A phenylalanine on a loop, flanked by aspartates, is the most distinctive residue of this site on a BolA family transcriptional regulator. A 63-residue minibinder meets that loop and the neighbouring strands.

Target sequence: MHEDKVAEIQDYLVRRIPDVRVTSHFDFDRDAQRFRIRHGRMATHILFVDEAAVNHHSRDELIHLLDKAVHHLRLTAPEVQVRLTTHGVSVQQAEV

Starting binder: NEVLLELPGYEPYWAPPRYIKKAREALRKYERMEKNGVPMTPREQQLYKQAKQDDQALKELAQ

The two are predicted to dock like this:
């Protein structure tokens, strides 16, 4: 993932989700950038963006998939993780 | 088995032993590339920087 792409994704998340703080760190086990999305003091969501997905999708496709990912994050509990892959968006740890 | 990584400017991260192993493997790979004069892309340079930061944080925890 290019340095610019990480910053672009972070900026998108901040613009798209009101009142959040976003940080990221590359996950060497998953080969994915891990974005932590904090809503003030209360909730943290996790978004993984696979390194391969950034290389596979066009910028417009990435924006579309990010929008889907945000939709899923807003509908799920904070402990649920969303992952953006070459195949699309998946939800990894849904709690019932 | 998990180790909490607390880095300046980052949220705390519980790093499982598998992550620590993978991060160190990545660091060794980048160090070999540098030693052997293998060119790195800008992305590889950033990941090398992060791998070094992770390693430094683990050394500080060992103090």
């Amino acid at each position: 993932m290019h340095e610019d792409k990480v910053a672009e994704i972070q900026d998108y998340l901040v613009r798209r989700i009101p009142d959040v703080r976003v940080t990221s760190h590359f996950d060497f086990d998953r080969d994915a950038q891990r974005f932590r999305i904090r809503h003030g003091r209360m909730a943290t969501h996790i978004l993984f963006v696979d390194e391969a997905a950034v290389n596979h999708h066009s910028r417009d496709e990435l924006i579309h998939l990010l929008d889907k990912a945000v939709h899923h994050l807003r509908l799920t509990a904070p402990e649920v993780q969303v992952r953006l892959t070459t195949h699309g968006v998946s939800v990894q740890q849904a709690e019932v | 088995n998990e180790v909490l990584l607390e880095l300046p400017g980052y949220e705390p991260y519980w790093a499982p032993p598998r992550y620590i192993k993978k991060a160190r493997e990545a660091l060794r790979k980048y160090e070999r590339m540098e030693k052997n004069g293998v060119p790195m892309t800008p992305r590889e340079q950033q990941l090398y920087k992060q791998a070094k930061q992770d390693d430094q944080a683990l050394k500080e925890l060992a103090q």

Every structure and every effect on binding described here comes from computation, not experiment. Each round alters the baseline, the best design so far.

## Round 1: Q50L

Q: How does Q50L, in the binder's second helix, alter the interaction?

A: The predicted interaction is greatly diminished. Q50 hydrogen-bonds to target H25 and the backbone of F26, whereas leucine only rests against target F28. That contact probably cannot repay the lost hold on the strand.

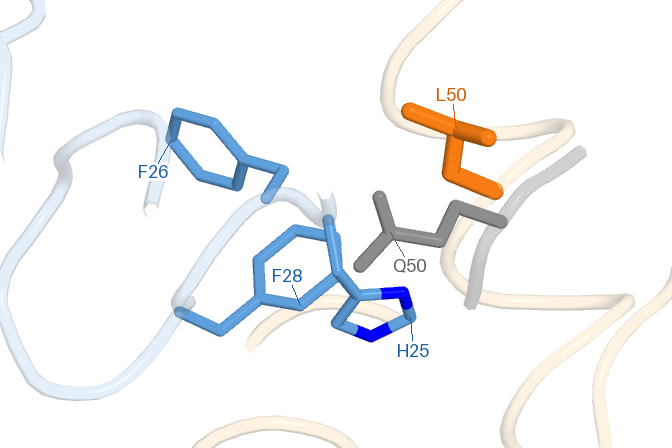
Q50L beside target H25, F26 and F28, with the old side chain gray, the new one orange and target residues blue. Only one of the repeated predictions is pictured each time, with dashes for its possible hydrogen bonds; the discussion ignores those that don't recur across predictions.

## Round 2: R43L

Q: How does R43L, in the second helix, affect the favourability of binding?

A: Computed favourability falls sharply. R43 hydrogen-bonds to target Q33 and forms a salt bridge with E51. Leucine can do neither, and its packing against target M1 and H2 seems a poor substitute.

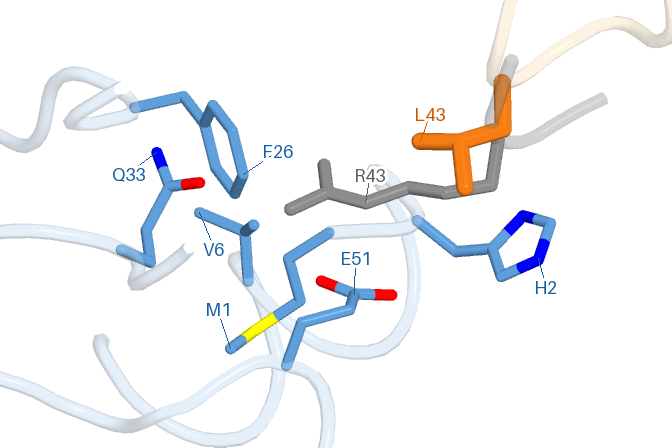
R43L with target M1, H2, Q33 and E51.

## Round 3: A23M

Q: Does A23M, in the first helix, impair binding?

A: No, it improves predicted binding and joins the baseline. Both side chains touch target F28, but the longer, flexible methionine plausibly covers the ring more fully.

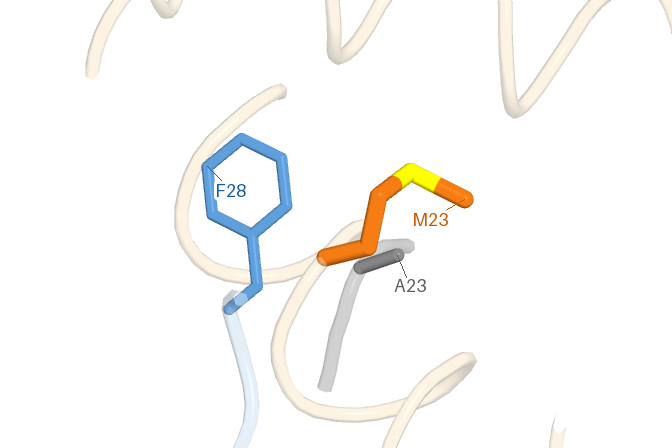
A23M beside target F28.

## Round 4: Y13F+Q50F

Q: What does Y13F+Q50F do to the interaction?

A: The modelled interaction is diminished. Binder strand position 13 still lies against target R34. F50 meets target H25, F26 and F28 but lacks glutamine's hydrogen bonds, a possible cost that this pair cannot isolate.

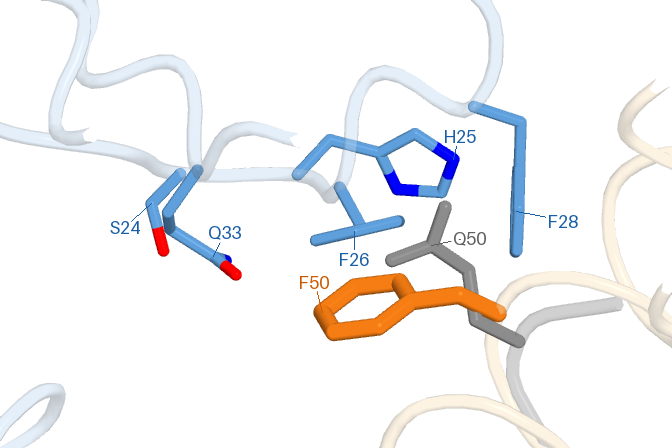
Q50F among target H25, F26 and F28.

## Round 5: Q50F+Q53M

Q: How does favourability respond to Q50F+Q53M?

A: It is predicted to drop steeply, and no reliable bound arrangement emerges. Binder Q53, in the second helix, has no stable target contact to lose, so removing Q50's hydrogen bonds is a suspect, though either change may contribute.

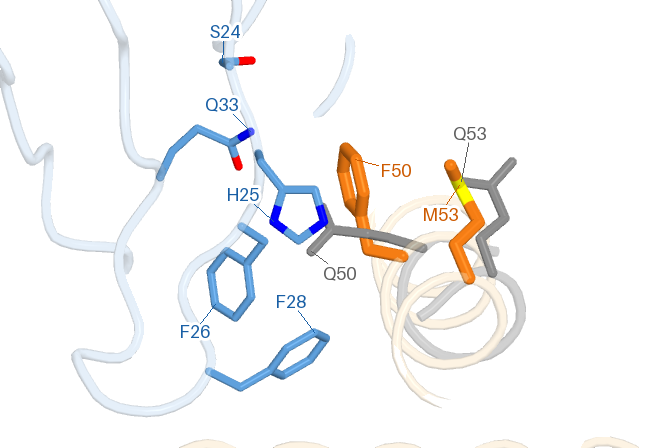
Q50F+Q53M near target H25, F26 and F28.

## Round 6: G9H+K22R

Q: Does G9H+K22R impair binding?

A: Yes, predicted binding is impaired. H9, in a binder loop, grazes target T23. R22, in the first helix, keeps lysine's packing against target F28 and D29 and adds a salt bridge to D29. However, binder Y13 leaves target R34, and this or the loss of glycine's flexibility may outweigh the gain.

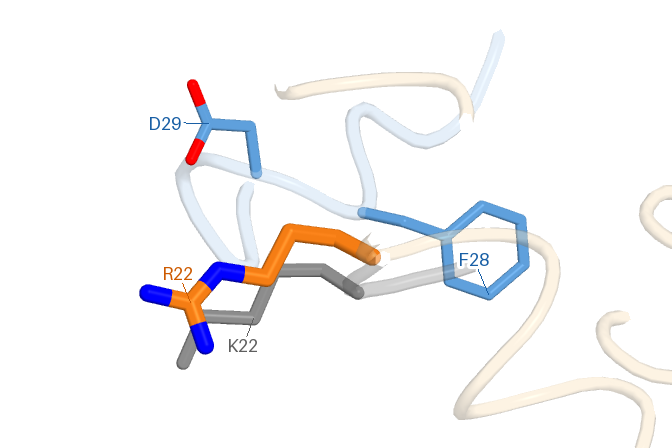
K22R beside target F28 and D29.

## Round 7: M23L+Q50H

Q: How does M23L+Q50H alter the interaction?

A: The computed interaction is much weaker. L23 still reaches target F28, but H50 merely brushes that ring and gives up target H25 and F26. Binder K22 and L47 also lose F28, so the damage may be shared.

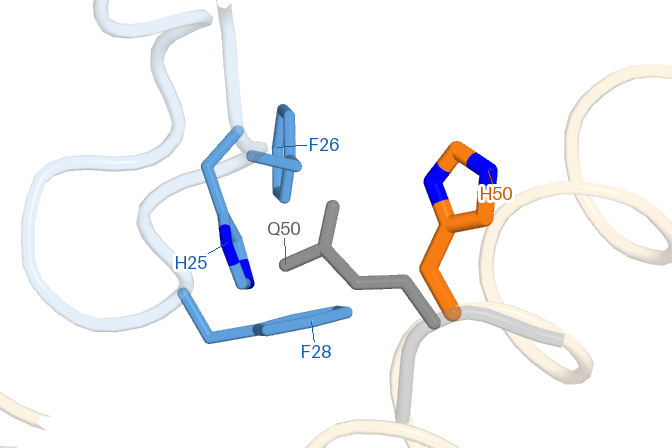
Q50H with target H25, F26 and F28.

## Round 8: Q50F+D54I

Q: How is the favourability of binding affected by Q50F+D54I?

A: Predicted favourability goes up, and both changes join A23M in the baseline. Q50 and D54, a helical turn apart, each hydrogen-bond to target H25. In their place, F50 lies against target H25, F26 and F28, and I54 against F28, while binder Y13 gains H25.

A continuous hydrophobic patch seems to replace a polar pair, which could explain why F50 fares poorly in designs retaining D54. D54I is not tested alone, so the credit belongs to the combination.

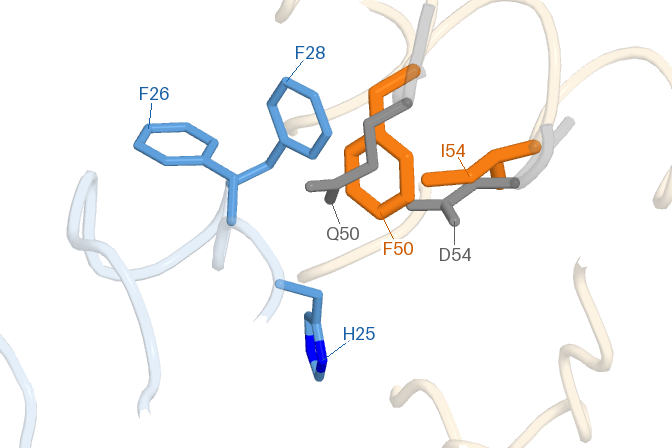
Q50F+D54I against target H25, F26 and F28.

## Round 9: Y13F

Q: Does Y13F alone impair binding?

A: No; predicted binding is about the same, and Y13 stays. Phenylalanine keeps target H25 but loses R34, suggesting that the hydroxyl is dispensable here.

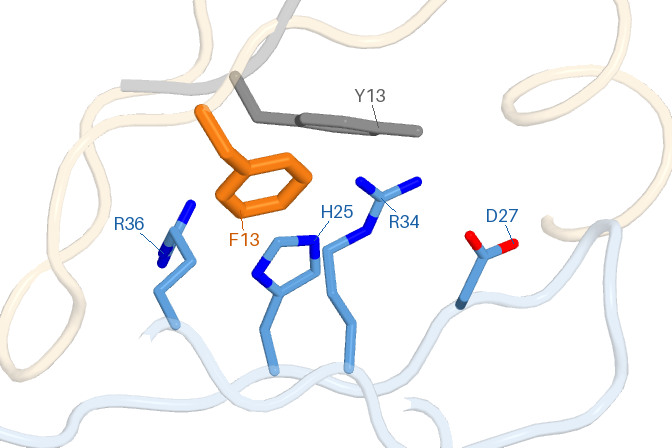
Y13F near target H25 and R34.

## Round 10: K22R

Q: What does K22R alone do to the interaction?

A: The modelled interaction is essentially unaltered, and K22 stays. Either long, positive side chain lies along target F28 and D29. This points toward G9H as the problem in round 6, although the baseline differs.

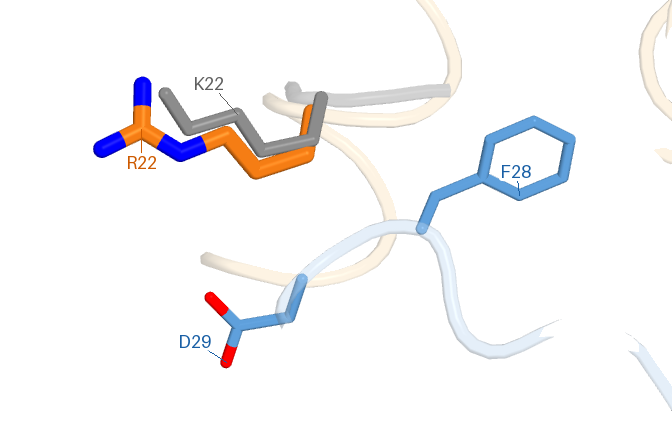
K22R alongside target F28 and D29.

## Round 11: Q53M

Q: How does Q53M alone affect favourability?

A: Computed favourability is largely unaffected, so Q53 remains. Neither side chain makes lasting contact with the target, which probably explains the tolerance.

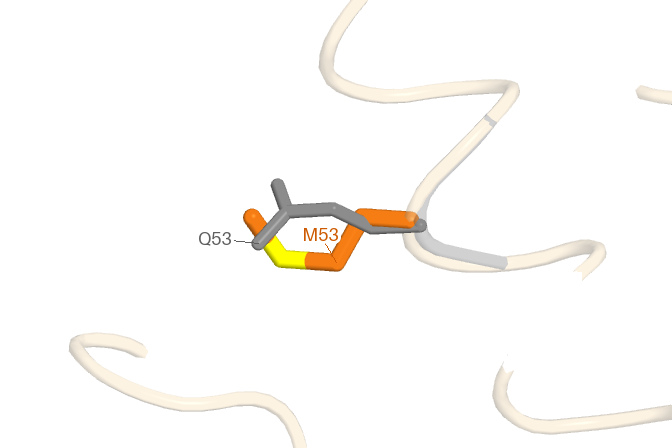
Q53M, with no target residue near enough to draw.

## Round 12: Y13D

Q: Does Y13D impair binding?

A: Yes, predicted binding suffers severely, with no dependable placement on the target. Y13 leans on target H25 and R34. Since phenylalanine serves about as well, losing the ring or introducing a negative charge is the likely cause.

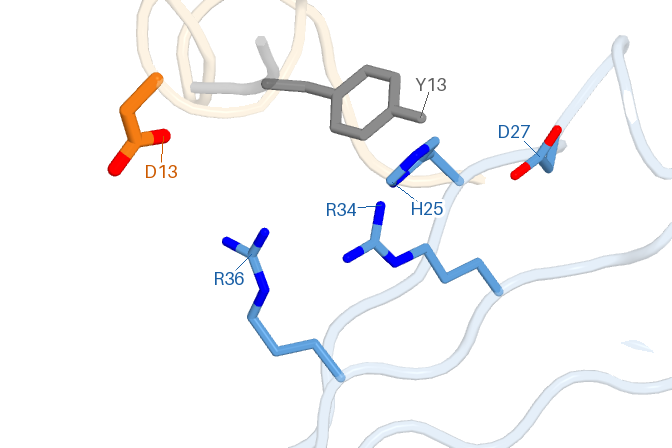
Y13D near target H25, D27 and R34.

## Round 13: E11V+I54A

Q: How does E11V+I54A alter the interaction?

A: The predicted interaction is greatly diminished, and the bound geometry is uncertain. E11, in a binder loop, forms salt bridges with target R36 and R38, which valine cannot do. Alanine has less reach than I54 toward target F28. Either loss could matter.

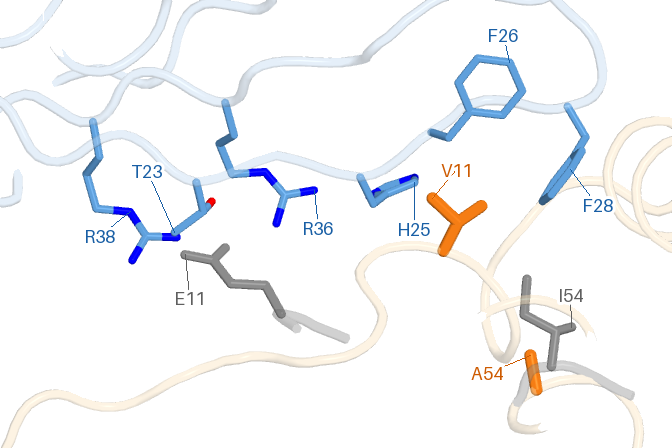
E11V+I54A laid onto the baseline pose, with target F28, R36 and R38.

## Round 14: E11Y+R43L

Q: What happens to favourability with E11Y+R43L?

A: It falls steeply in the prediction, leaving no trustworthy pose. The changes remove the charges that pair with target R36, R38 and E51. R43L is harmful alone in round 2, so E11Y's share is unknown.

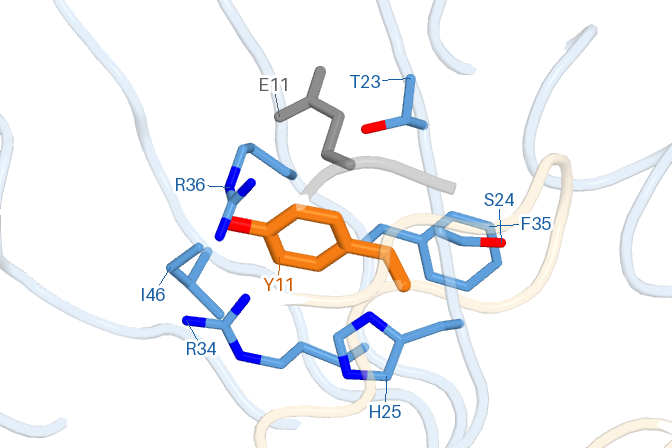
E11Y laid onto the baseline pose, near target T23, H25 and R36.

## Round 15: K22N+R43K

Q: Does K22N+R43K impair binding?

A: Yes, binding is expected to weaken. N22 still touches target F28 and hydrogen-bonds to its backbone, but loses D29. K43 preserves the salt bridge to target E51 but not the hydrogen bond to Q33. Either missing contact may be responsible.

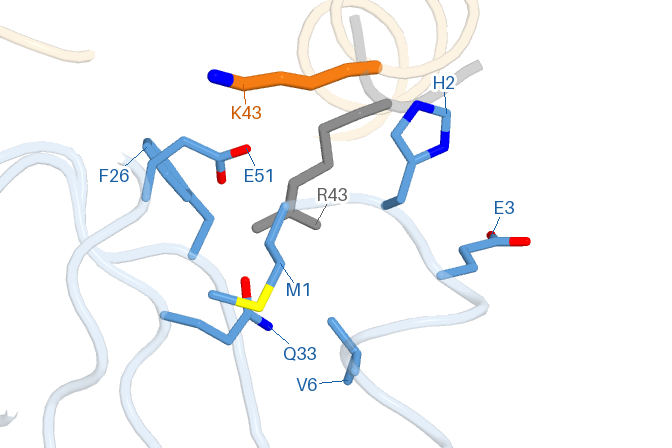
R43K with target F26, Q33 and E51.

## Round 16: Y19V

Q: How does Y19V, in the first helix, alter the interaction?

A: The computed interaction is far weaker, with no convincing complex. Y19 hydrogen-bonds to the backbone of target F26 and lies against D27 and F28. Valine lacks the hydroxyl and is probably too short to replace the ring.

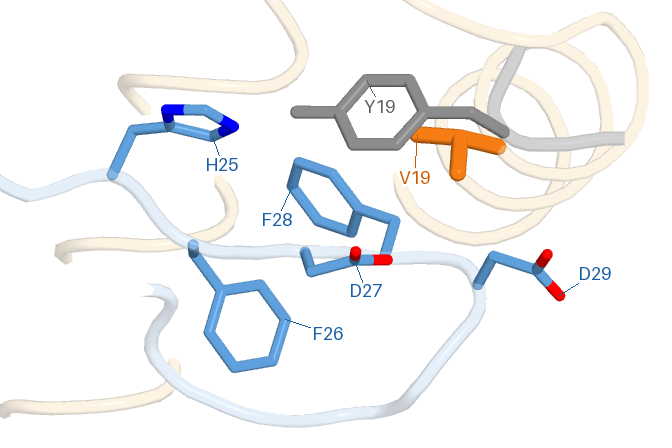
Y19V laid onto the baseline pose, beside target F26, D27 and F28.

## Round 17: E11Q+L47K

Q: How is favourability affected by E11Q+L47K?

A: Predicted favourability drops sharply, and the binder cannot be placed reliably. Glutamine removes the charge facing target R36 and R38, while lysine puts a charge where L47, in the second helix, covers target F26. Both are plausible costs, and this round cannot separate them.

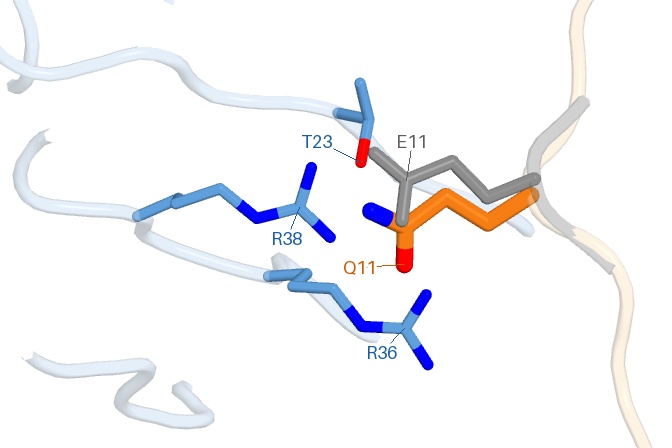
E11Q laid onto the baseline pose, with target T23, R36 and R38.

## What the target favours

The best design carries A23M+Q50F+D54I. It is predicted to bind far better than the start, with a confidently modelled interface.

Final binder: NEVLLELPGYEPYWAPPRYIKKMREALRKYERMEKNGVPMTPREQQLYKFAKQIDQALKELAQ

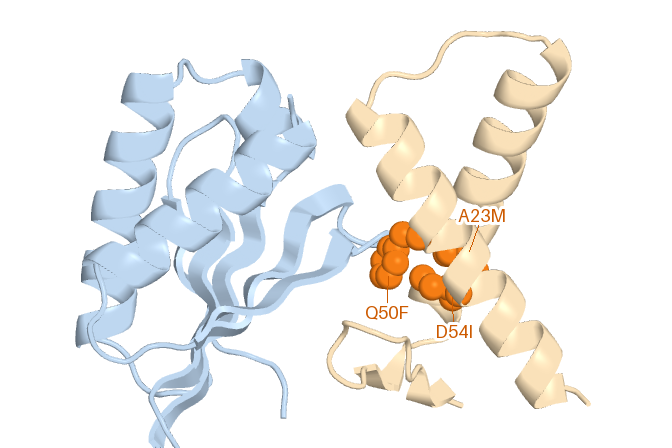
The final complex, with the target pale blue, the binder pale orange and the side chains of A23M+Q50F+D54I as orange spheres.

The predictions favour hydrophobic cover for target F26 and F28, supplied by binder M23, L47, F50 and I54, with small A26 and A51 alongside. They also favour an aromatic ring at binder position 13 against target H25, and tyrosine at 19 to reach the target backbone.

Around this core, the favoured design matches charges: binder E11 with target R36 and R38, binder R18 and a lysine or arginine at 22 beside target D29, and binder R43 with target E51 and polar Q33. The case for E11 rests on its contacts and on paired changes.

The predictions argue against replacing the rings at binder positions 13 and 19 with short side chains, removing the salt bridges, or adding charge to the hydrophobic patch. Giving up Q50's hydrogen bonds is favoured only where phenylalanine arrives together with isoleucine at 54, so these neighbours are best considered as a pair.